Q: The target is the thiosulfate sulfurtransferase GlpE from Azonexaceae: MRQEIALRQAVQAPARLCPGWRRSCLIQALQLPVERMLPRESLSYQCISPASAAAMIRSDAAATVFDVRDLASYRQGHLDGAVHLQMERVAAWLGRLSRETPLIIYCYHGNASQVYAQMFCDFRFSRVYSVDGGYERLAAALAG

The starting design is a 63-residue minibinder: ESAVEELRRLFRRLLRALARDYPDDSELRRIFRAAARAPTRDELIAWARFLIRFLSEEGRDDW

Predicted starting complex, target first:
């Protein structure tokens, strides 16, 4: 298969050869495990309203709240206790959090937070929430 | 079944080889090592999906 050939080539290629070629070959090779391994039951995150997210934050001290906006926006203002999260830090959090921890993820408008929510679901987190409307709507709901 | 096990071995070999090509303080080395240590098939698939997203990000040239 083309993907299997790409996987074998990537294992043998020098790491510092043309980064674009190696990157494409690696991305292609990574599709093979996704396509060929047996299907598993899929977990899904929930998109929730700012009001629902606010209620959850108030009532569940165990929830972890992630802010996935850029660092400058996070520093200008973020929800109390919210942790700044970017793609580079996801792996560290996977090792720290139990799979039953409620995760509430917000961004600017509710779009990028869904990408992060799906990543946590892929790692079998069972209580993952993306906040519709993002930071401003959620901050307003918490203030009211 | 036996093909899935061979694929798992090949994929772990790839991840270990990639990790060795990066310095100890490299974020990519840490990610490749974590992926290679995935204890289940489901987690290994999750790492493959994560890596596709991570490597596909605009401007990432250091892998």

Where does it sit?

A: Its first and third helices lie against a largely hydrophobic, helical surface that includes target L26, L30, P33, M37, M87, M119 and F123, with charged residues around it. Every structure and effect here comes from prediction, not measurement.

Q: Binder A17 has no steady contact, W47 rests on target A91, L94 and F123, and R53 meets target M119 and D122. If A17F/W47V/R53G were the only difference, would predicted binding remain the same?

A: No, it would fall sharply, leaving no reliable pose. Removing tryptophan's broad hydrophobic face is a plausible cause, but the three changes cannot be separated.

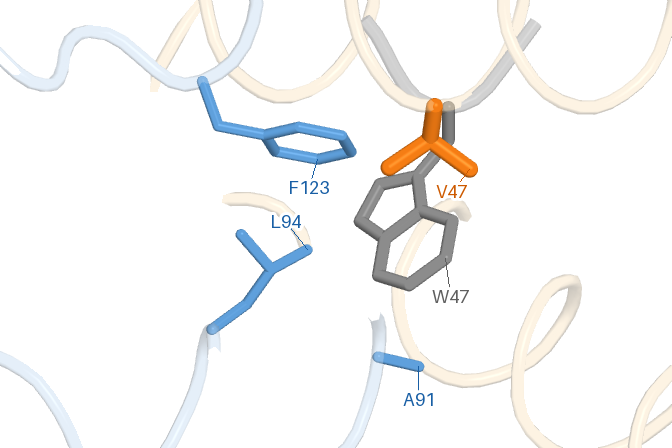
W47V laid onto the earlier pose beside target A91, L94 and F123, with the old side chain gray, the new one orange and target residues blue. Throughout, dashed lines are the polar contacts of just the one model drawn; the text follows the consensus of the predictions, so the two can differ.

Q: Binder D21 touches target A15, and W63 lies on target R22, R23 and L26. Does D21Y/W63Y weaken the modelled interaction?

A: No, it is essentially unaffected. Y21 adds target C18, while Y63 has no steady partner. The differences may offset each other, or both may matter little.

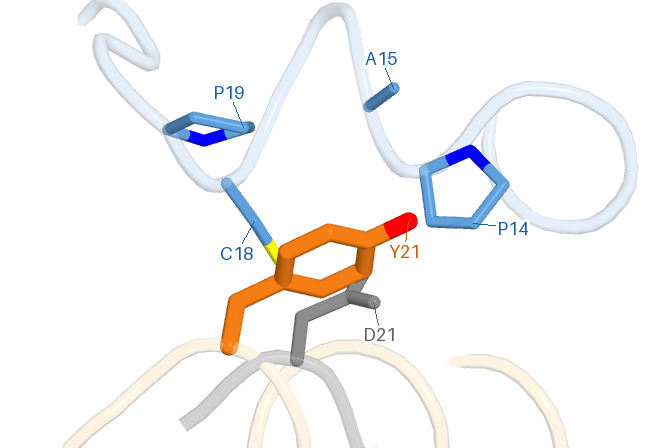
D21Y beside target P14, A15, C18 and P19.

Q: Binder L44 only grazes target M37. Does L44A push the predicted affinity up or down?

A: Neither direction, it seems. Alanine grazes M37 too, so the larger side chain probably adds little.

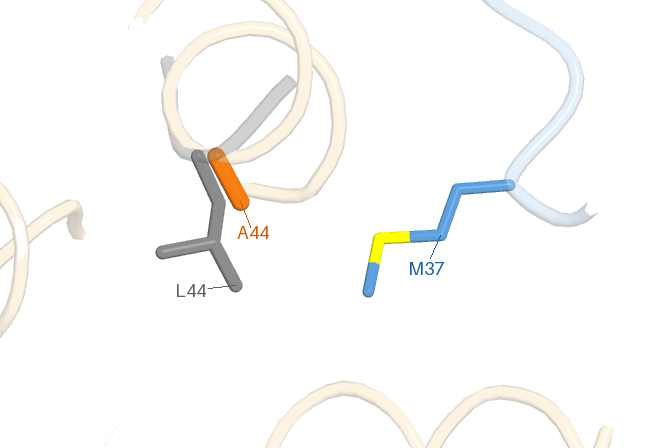
L44A beside target M37.

Q: Binder D42 lies against target R40. Does the D42S variant enhance computed binding?

A: No, it is about unaltered. Serine just brushes target R124, which suggests the aspartate's contact is dispensable.

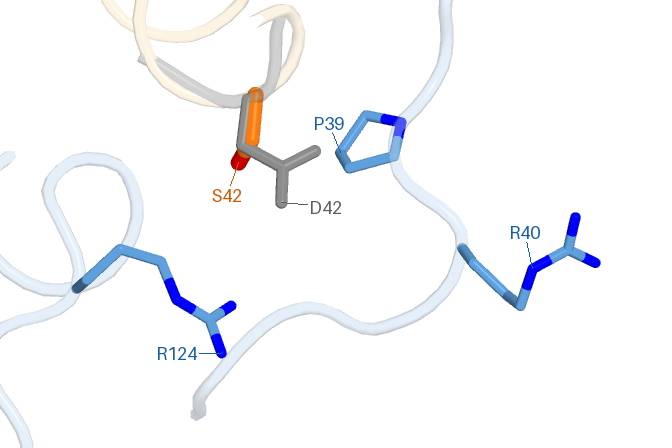
D42S beside target P39, R40 and R124.

Q: Binder A46 touches target D122 and F123, while R53 lies on M119 and forms a salt bridge with D122. Does A46G/R53L improve predicted binding?

A: No, it stays about the same. G46 loosens its contacts, and L53 keeps M119 without the salt bridge. New bridges from binder D42 and E43 to target R124 and R99 may compensate.

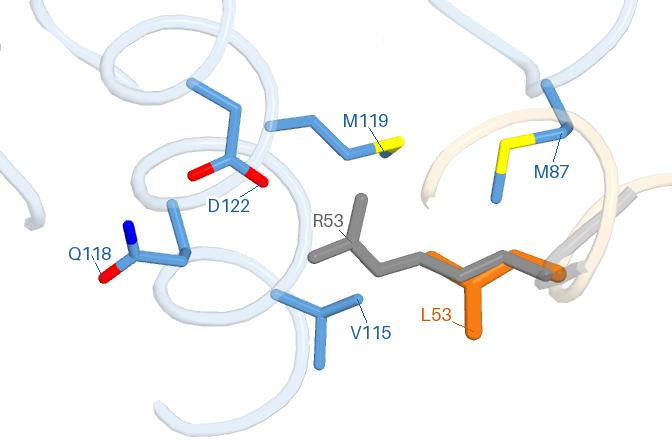
R53L beside target M87, V115, Q118, M119 and D122.

Q: Binder R8, in the first helix, rests on target M37. What's the predicted effect of R8E?

A: Positive, and this variant becomes the working design. E8 still rests on M37, so the contacts don't explain the gain. A negative charge may suit the neighbourhood of target R36 and R40.

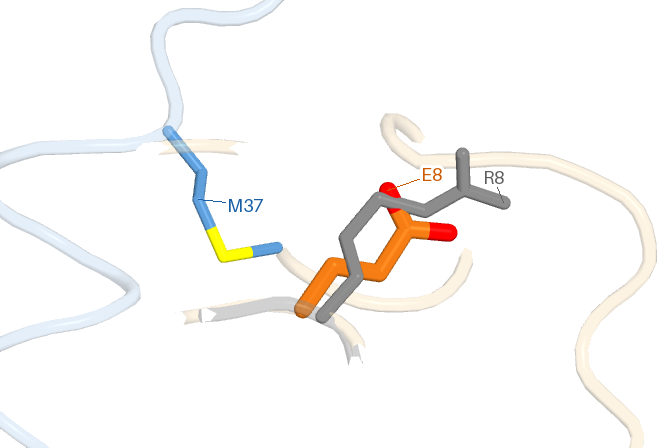
R8E beside target M37.

Q: Binder L7 sits against target L32, R36 and M37. With L7D as the only difference from the working design, would modelled binding hold steady?

A: No, it would decrease. Aspartate forms a salt bridge with R36 but gives up L32 and M37. The charge pair apparently cannot replace the hydrophobic packing.

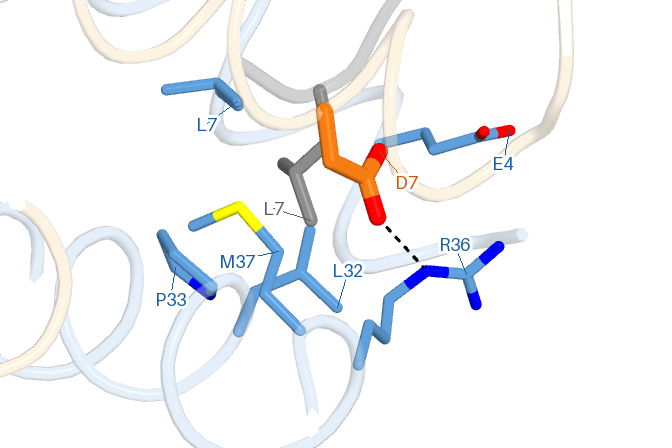
L7D among target L32, P33, R36 and M37.

Q: Binder D42 now only skims target P39 and R40, and I45 lies on M37 and P39. Does D42E/I45A weaken the predicted interaction?

A: No, it tightens, and both changes are carried forward. The longer E42 rests on target P39 and forms a salt bridge with R124, while A45 fits against M37 and L38. Extra reach or reduced bulk could be responsible.

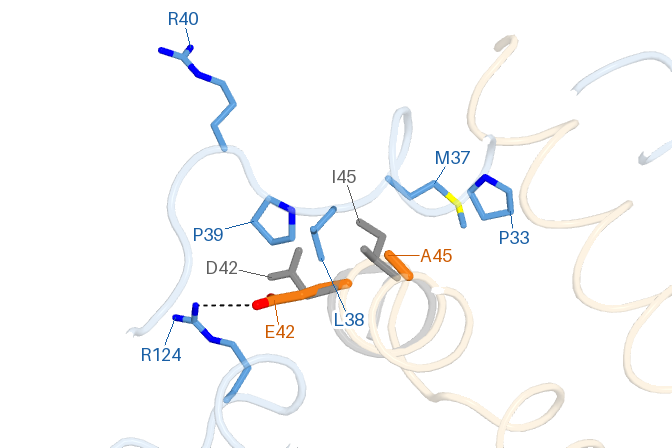
D42E/I45A near target M37, L38, P39 and R124.

Q: Binder V4 grazes target R36 and M37, and L7 sits on both plus L32. Which way does V4R/L7D push the expected affinity?

A: Down, by a wide margin. R4 makes only glancing contact, and D7 pairs with R36 but loses M37. Arginine near target R36 might add repulsion to the cost of removing leucine.

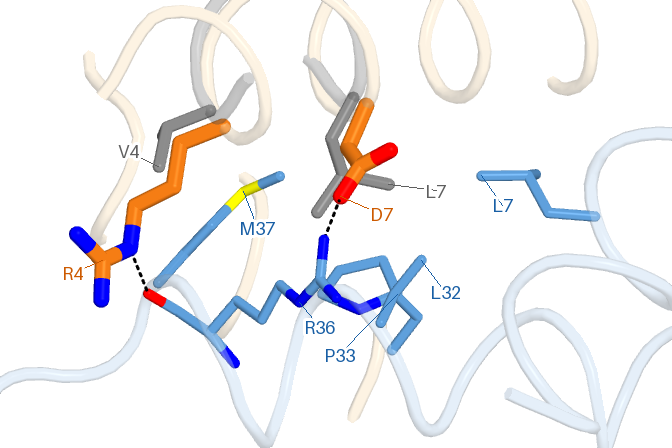
V4R/L7D near target L32, P33, R36 and M37.

Q: Binder E27, in the second helix, touches target E88, while E42 meets P39 and pairs with R124. Does E27F/E42A enhance binding in the prediction?

A: No, it is about unchanged. F27 still touches E88, and A42 keeps only P39. The R124 salt bridge looks nonessential, unless removing an acid beside E88 offsets its loss.

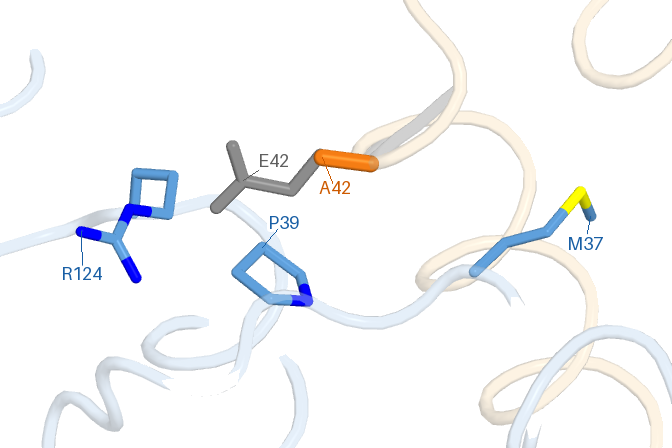
E42A beside target M37, P39 and R124.

Q: Binder E27 touches target E88, and A46 sits against D122 and F123. Is E27R/A46K predicted to bind better?

A: No, it is predicted to bind worse. R27 has no steady contact. K46 adds target L38 and a hydrogen bond to the D122 backbone, but brings positive charge close to R124, which may outweigh both.

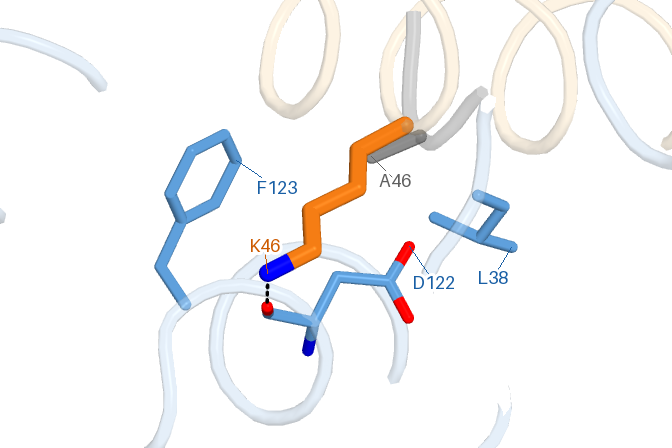
A46K beside target L38, D122 and F123.

Q: Binder L7 lies on target L32, R36 and M37, while D24, in a loop, has no steady partner. What is the computed effect of L7D/D24E?

A: Negative. E24 also makes no lasting contact. D7 pairs with R36 but loses M37 and sits near the like-charged target E4, so it is the likelier cause.

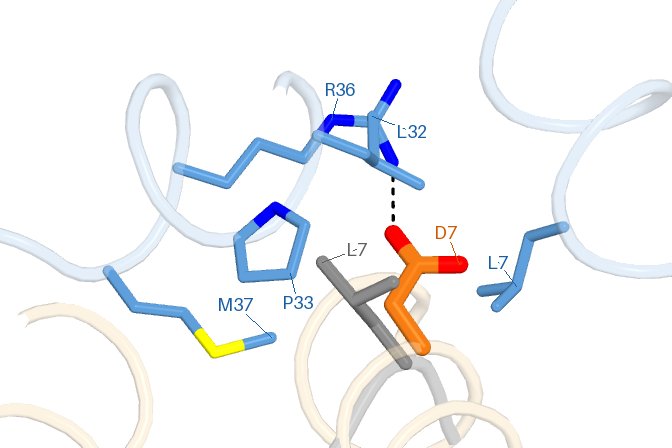
L7D beside target L32, P33, R36 and M37.

Q: Binder F11 rests on target L30 and P33, E27 on E88, and F54 on M87 and E88. Would F11M/E27R/F54M leave predicted binding the same?

A: No, it would increase, and all three join the working design. M11 keeps L30 and P33 and adds target L7 and A29. R27 touches M87, and M54 lies on M87 and Y116. Binder A17 and D21 also meet target W21. Flexible methionines may fit better than rigid rings, though no single change can be credited.

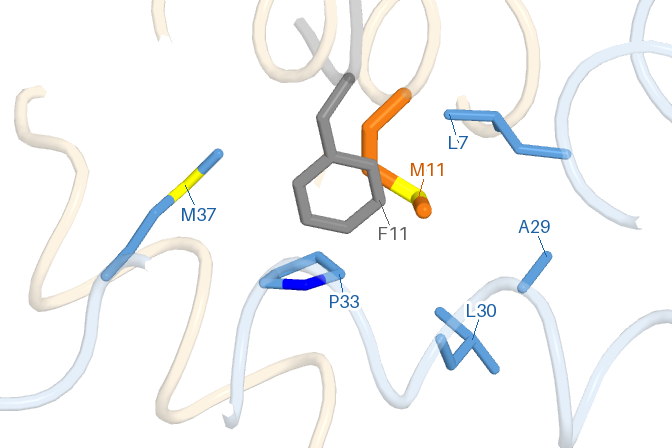
F11M among target L7, A29, L30, P33 and M37.

Q: Binder L7 now only brushes its neighbours, including target L32, R36 and M37, and D21 rests on target W21. Does L7D/D21E weaken the modelled interaction?

A: Yes, greatly. D7 touches P33 and pairs with R36, while E21 moves to target C18. Binder A17 and L18 also lose W21, so the first helix may be seated less well.

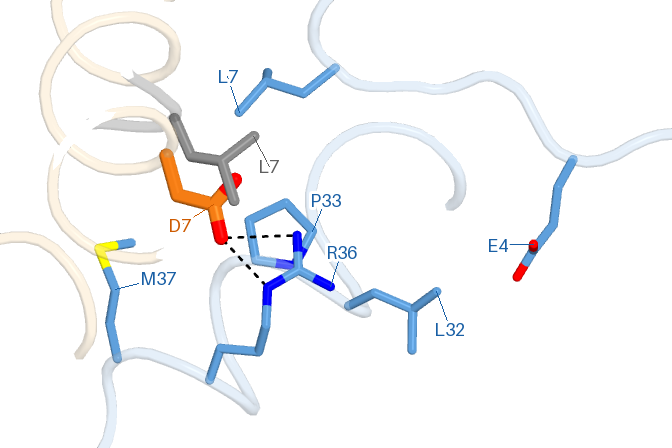
L7D among target E4, L32, P33, R36 and M37.

Q: Binder E6 forms a salt bridge with target R8, D21 rests on W21, and R41 on M37. Does E6D/D21M/R41H move the predicted affinity up or down?

A: Far down, and the pose shifts. The shorter D6 loses its bridge, M21 moves to target P14 and A15, and H41 keeps M37. Losing both the R8 and W21 contacts could unseat the first helix, but the changes' shares are unknown.

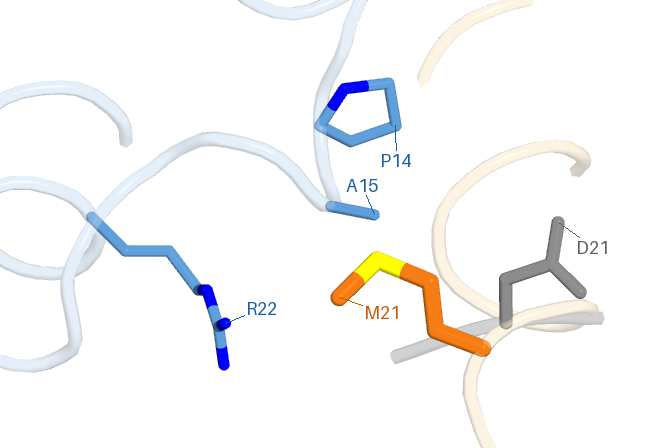
D21M, with the old binder laid onto the new pose, beside target P14, A15 and R22.

Q: In the third helix, binder A48 lies on target L30 and P33, and I52 on L30 and Q31. Does the A48E/I52R variant enhance computed binding?

A: No, it reduces it severely, and no dependable pose emerges. Pressing two charged side chains against a mostly nonpolar patch probably costs both space and hydration.

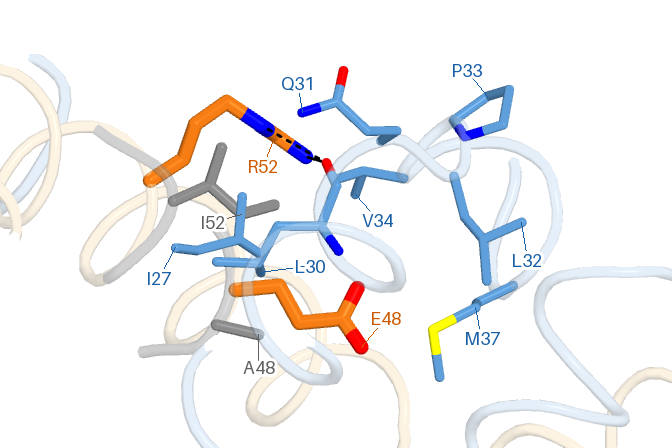
A48E/I52R near target L30, Q31 and P33.

Q: Binder A46 touches target D122 and F123. The terminal W63 now rests on target A112 and V115, with a backbone hydrogen bond to A112. Does A46K/W63L make predicted binding better?

A: No, it becomes much worse. K46 again reaches L38 and the D122 backbone while approaching R124, and L63 has no steady contact. Charge repulsion and the detached tail could both contribute.

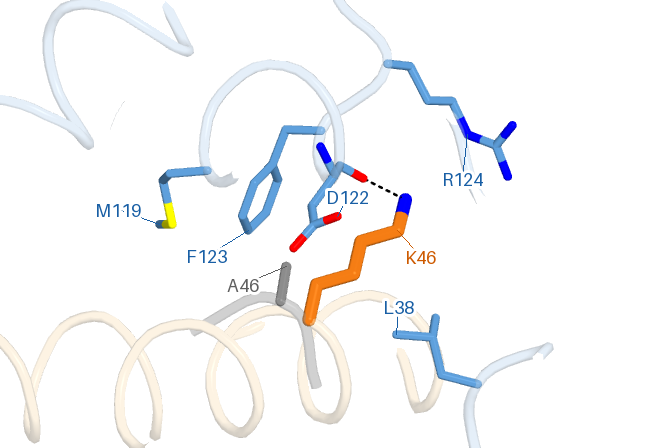
A46K among target L38, D122, F123 and R124.

Q: Binder V4 and L7 lightly touch the area of target R36 and M37, and F32 has no steady target contact. What's the predicted effect of V4R/L7D/F32A?

A: Negative. R4 grazes M37, A32 stays out of contact, and D7 touches P33 and pairs with R36. Binder E6 loses its bridge to target R8. Every variant with D7 fares worse, which suggests aspartate is the recurring problem.

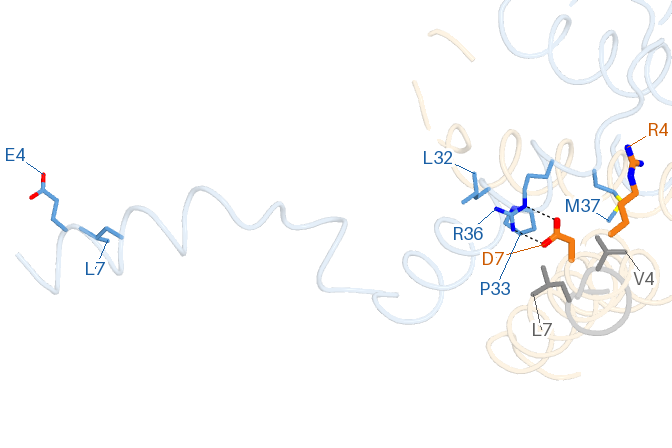
V4R/L7D near target E4, L32, P33, R36 and M37.

Q: Which design comes out best overall?

A: The one carrying R8E/F11M/E27R/D42E/I45A/F54M. It is predicted to bind far better than the start, with a confidently modelled interface.

Its sequence is: ESAVEELERLMRRLLRALARDYPDDSRLRRIFRAAARAPTREELAAWARFLIRMLSEEGRDDW

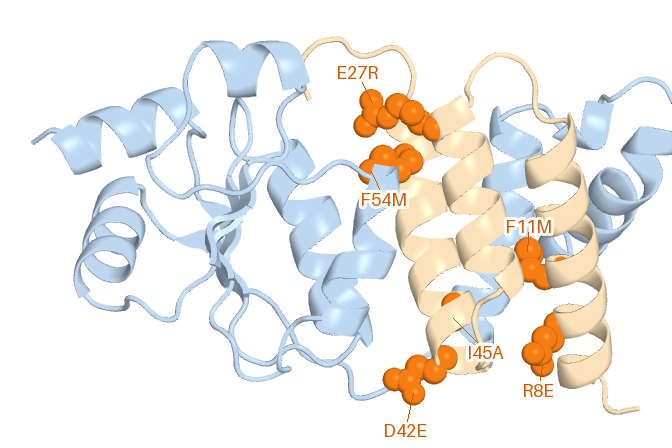
The final complex, with the target pale blue, the binder pale orange and side chains that differ from the start as orange spheres.

Q: What does this target want from a binder?

A: The predictions favor a hydrophobic core on the third helix. Binder W47 and F50 cover the surface formed by target V90, M119 and their neighbours, M54 meets M87 and Y116, and A48, L51 and I52 lie on L30. Small alanines fit at binder positions 45 and 46. On the first helix, the favored design keeps leucine at 7, has M11 against target A29, L30 and P33, and places A17, L18 and D21 on target W21. At the tail, W63 rests on target A112 and V115. Much of this rests on contacts or combined changes, and some, like F50 and L51, on contacts alone.

Around the core, glutamate is favored over arginine at binder position 8. Binder E6, E42, R49 and E58 pair with target R8, R124, D122 and R23, though position 42 is tolerant, as is 44.

The clearest thing to avoid is aspartate at binder position 7, despite its salt bridge. The predictions also disfavor variants with lysine at 46, charges at both 48 and 52, or small residues at both 47 and 53. A new charge pair seems a poor trade for hydrophobic fit here.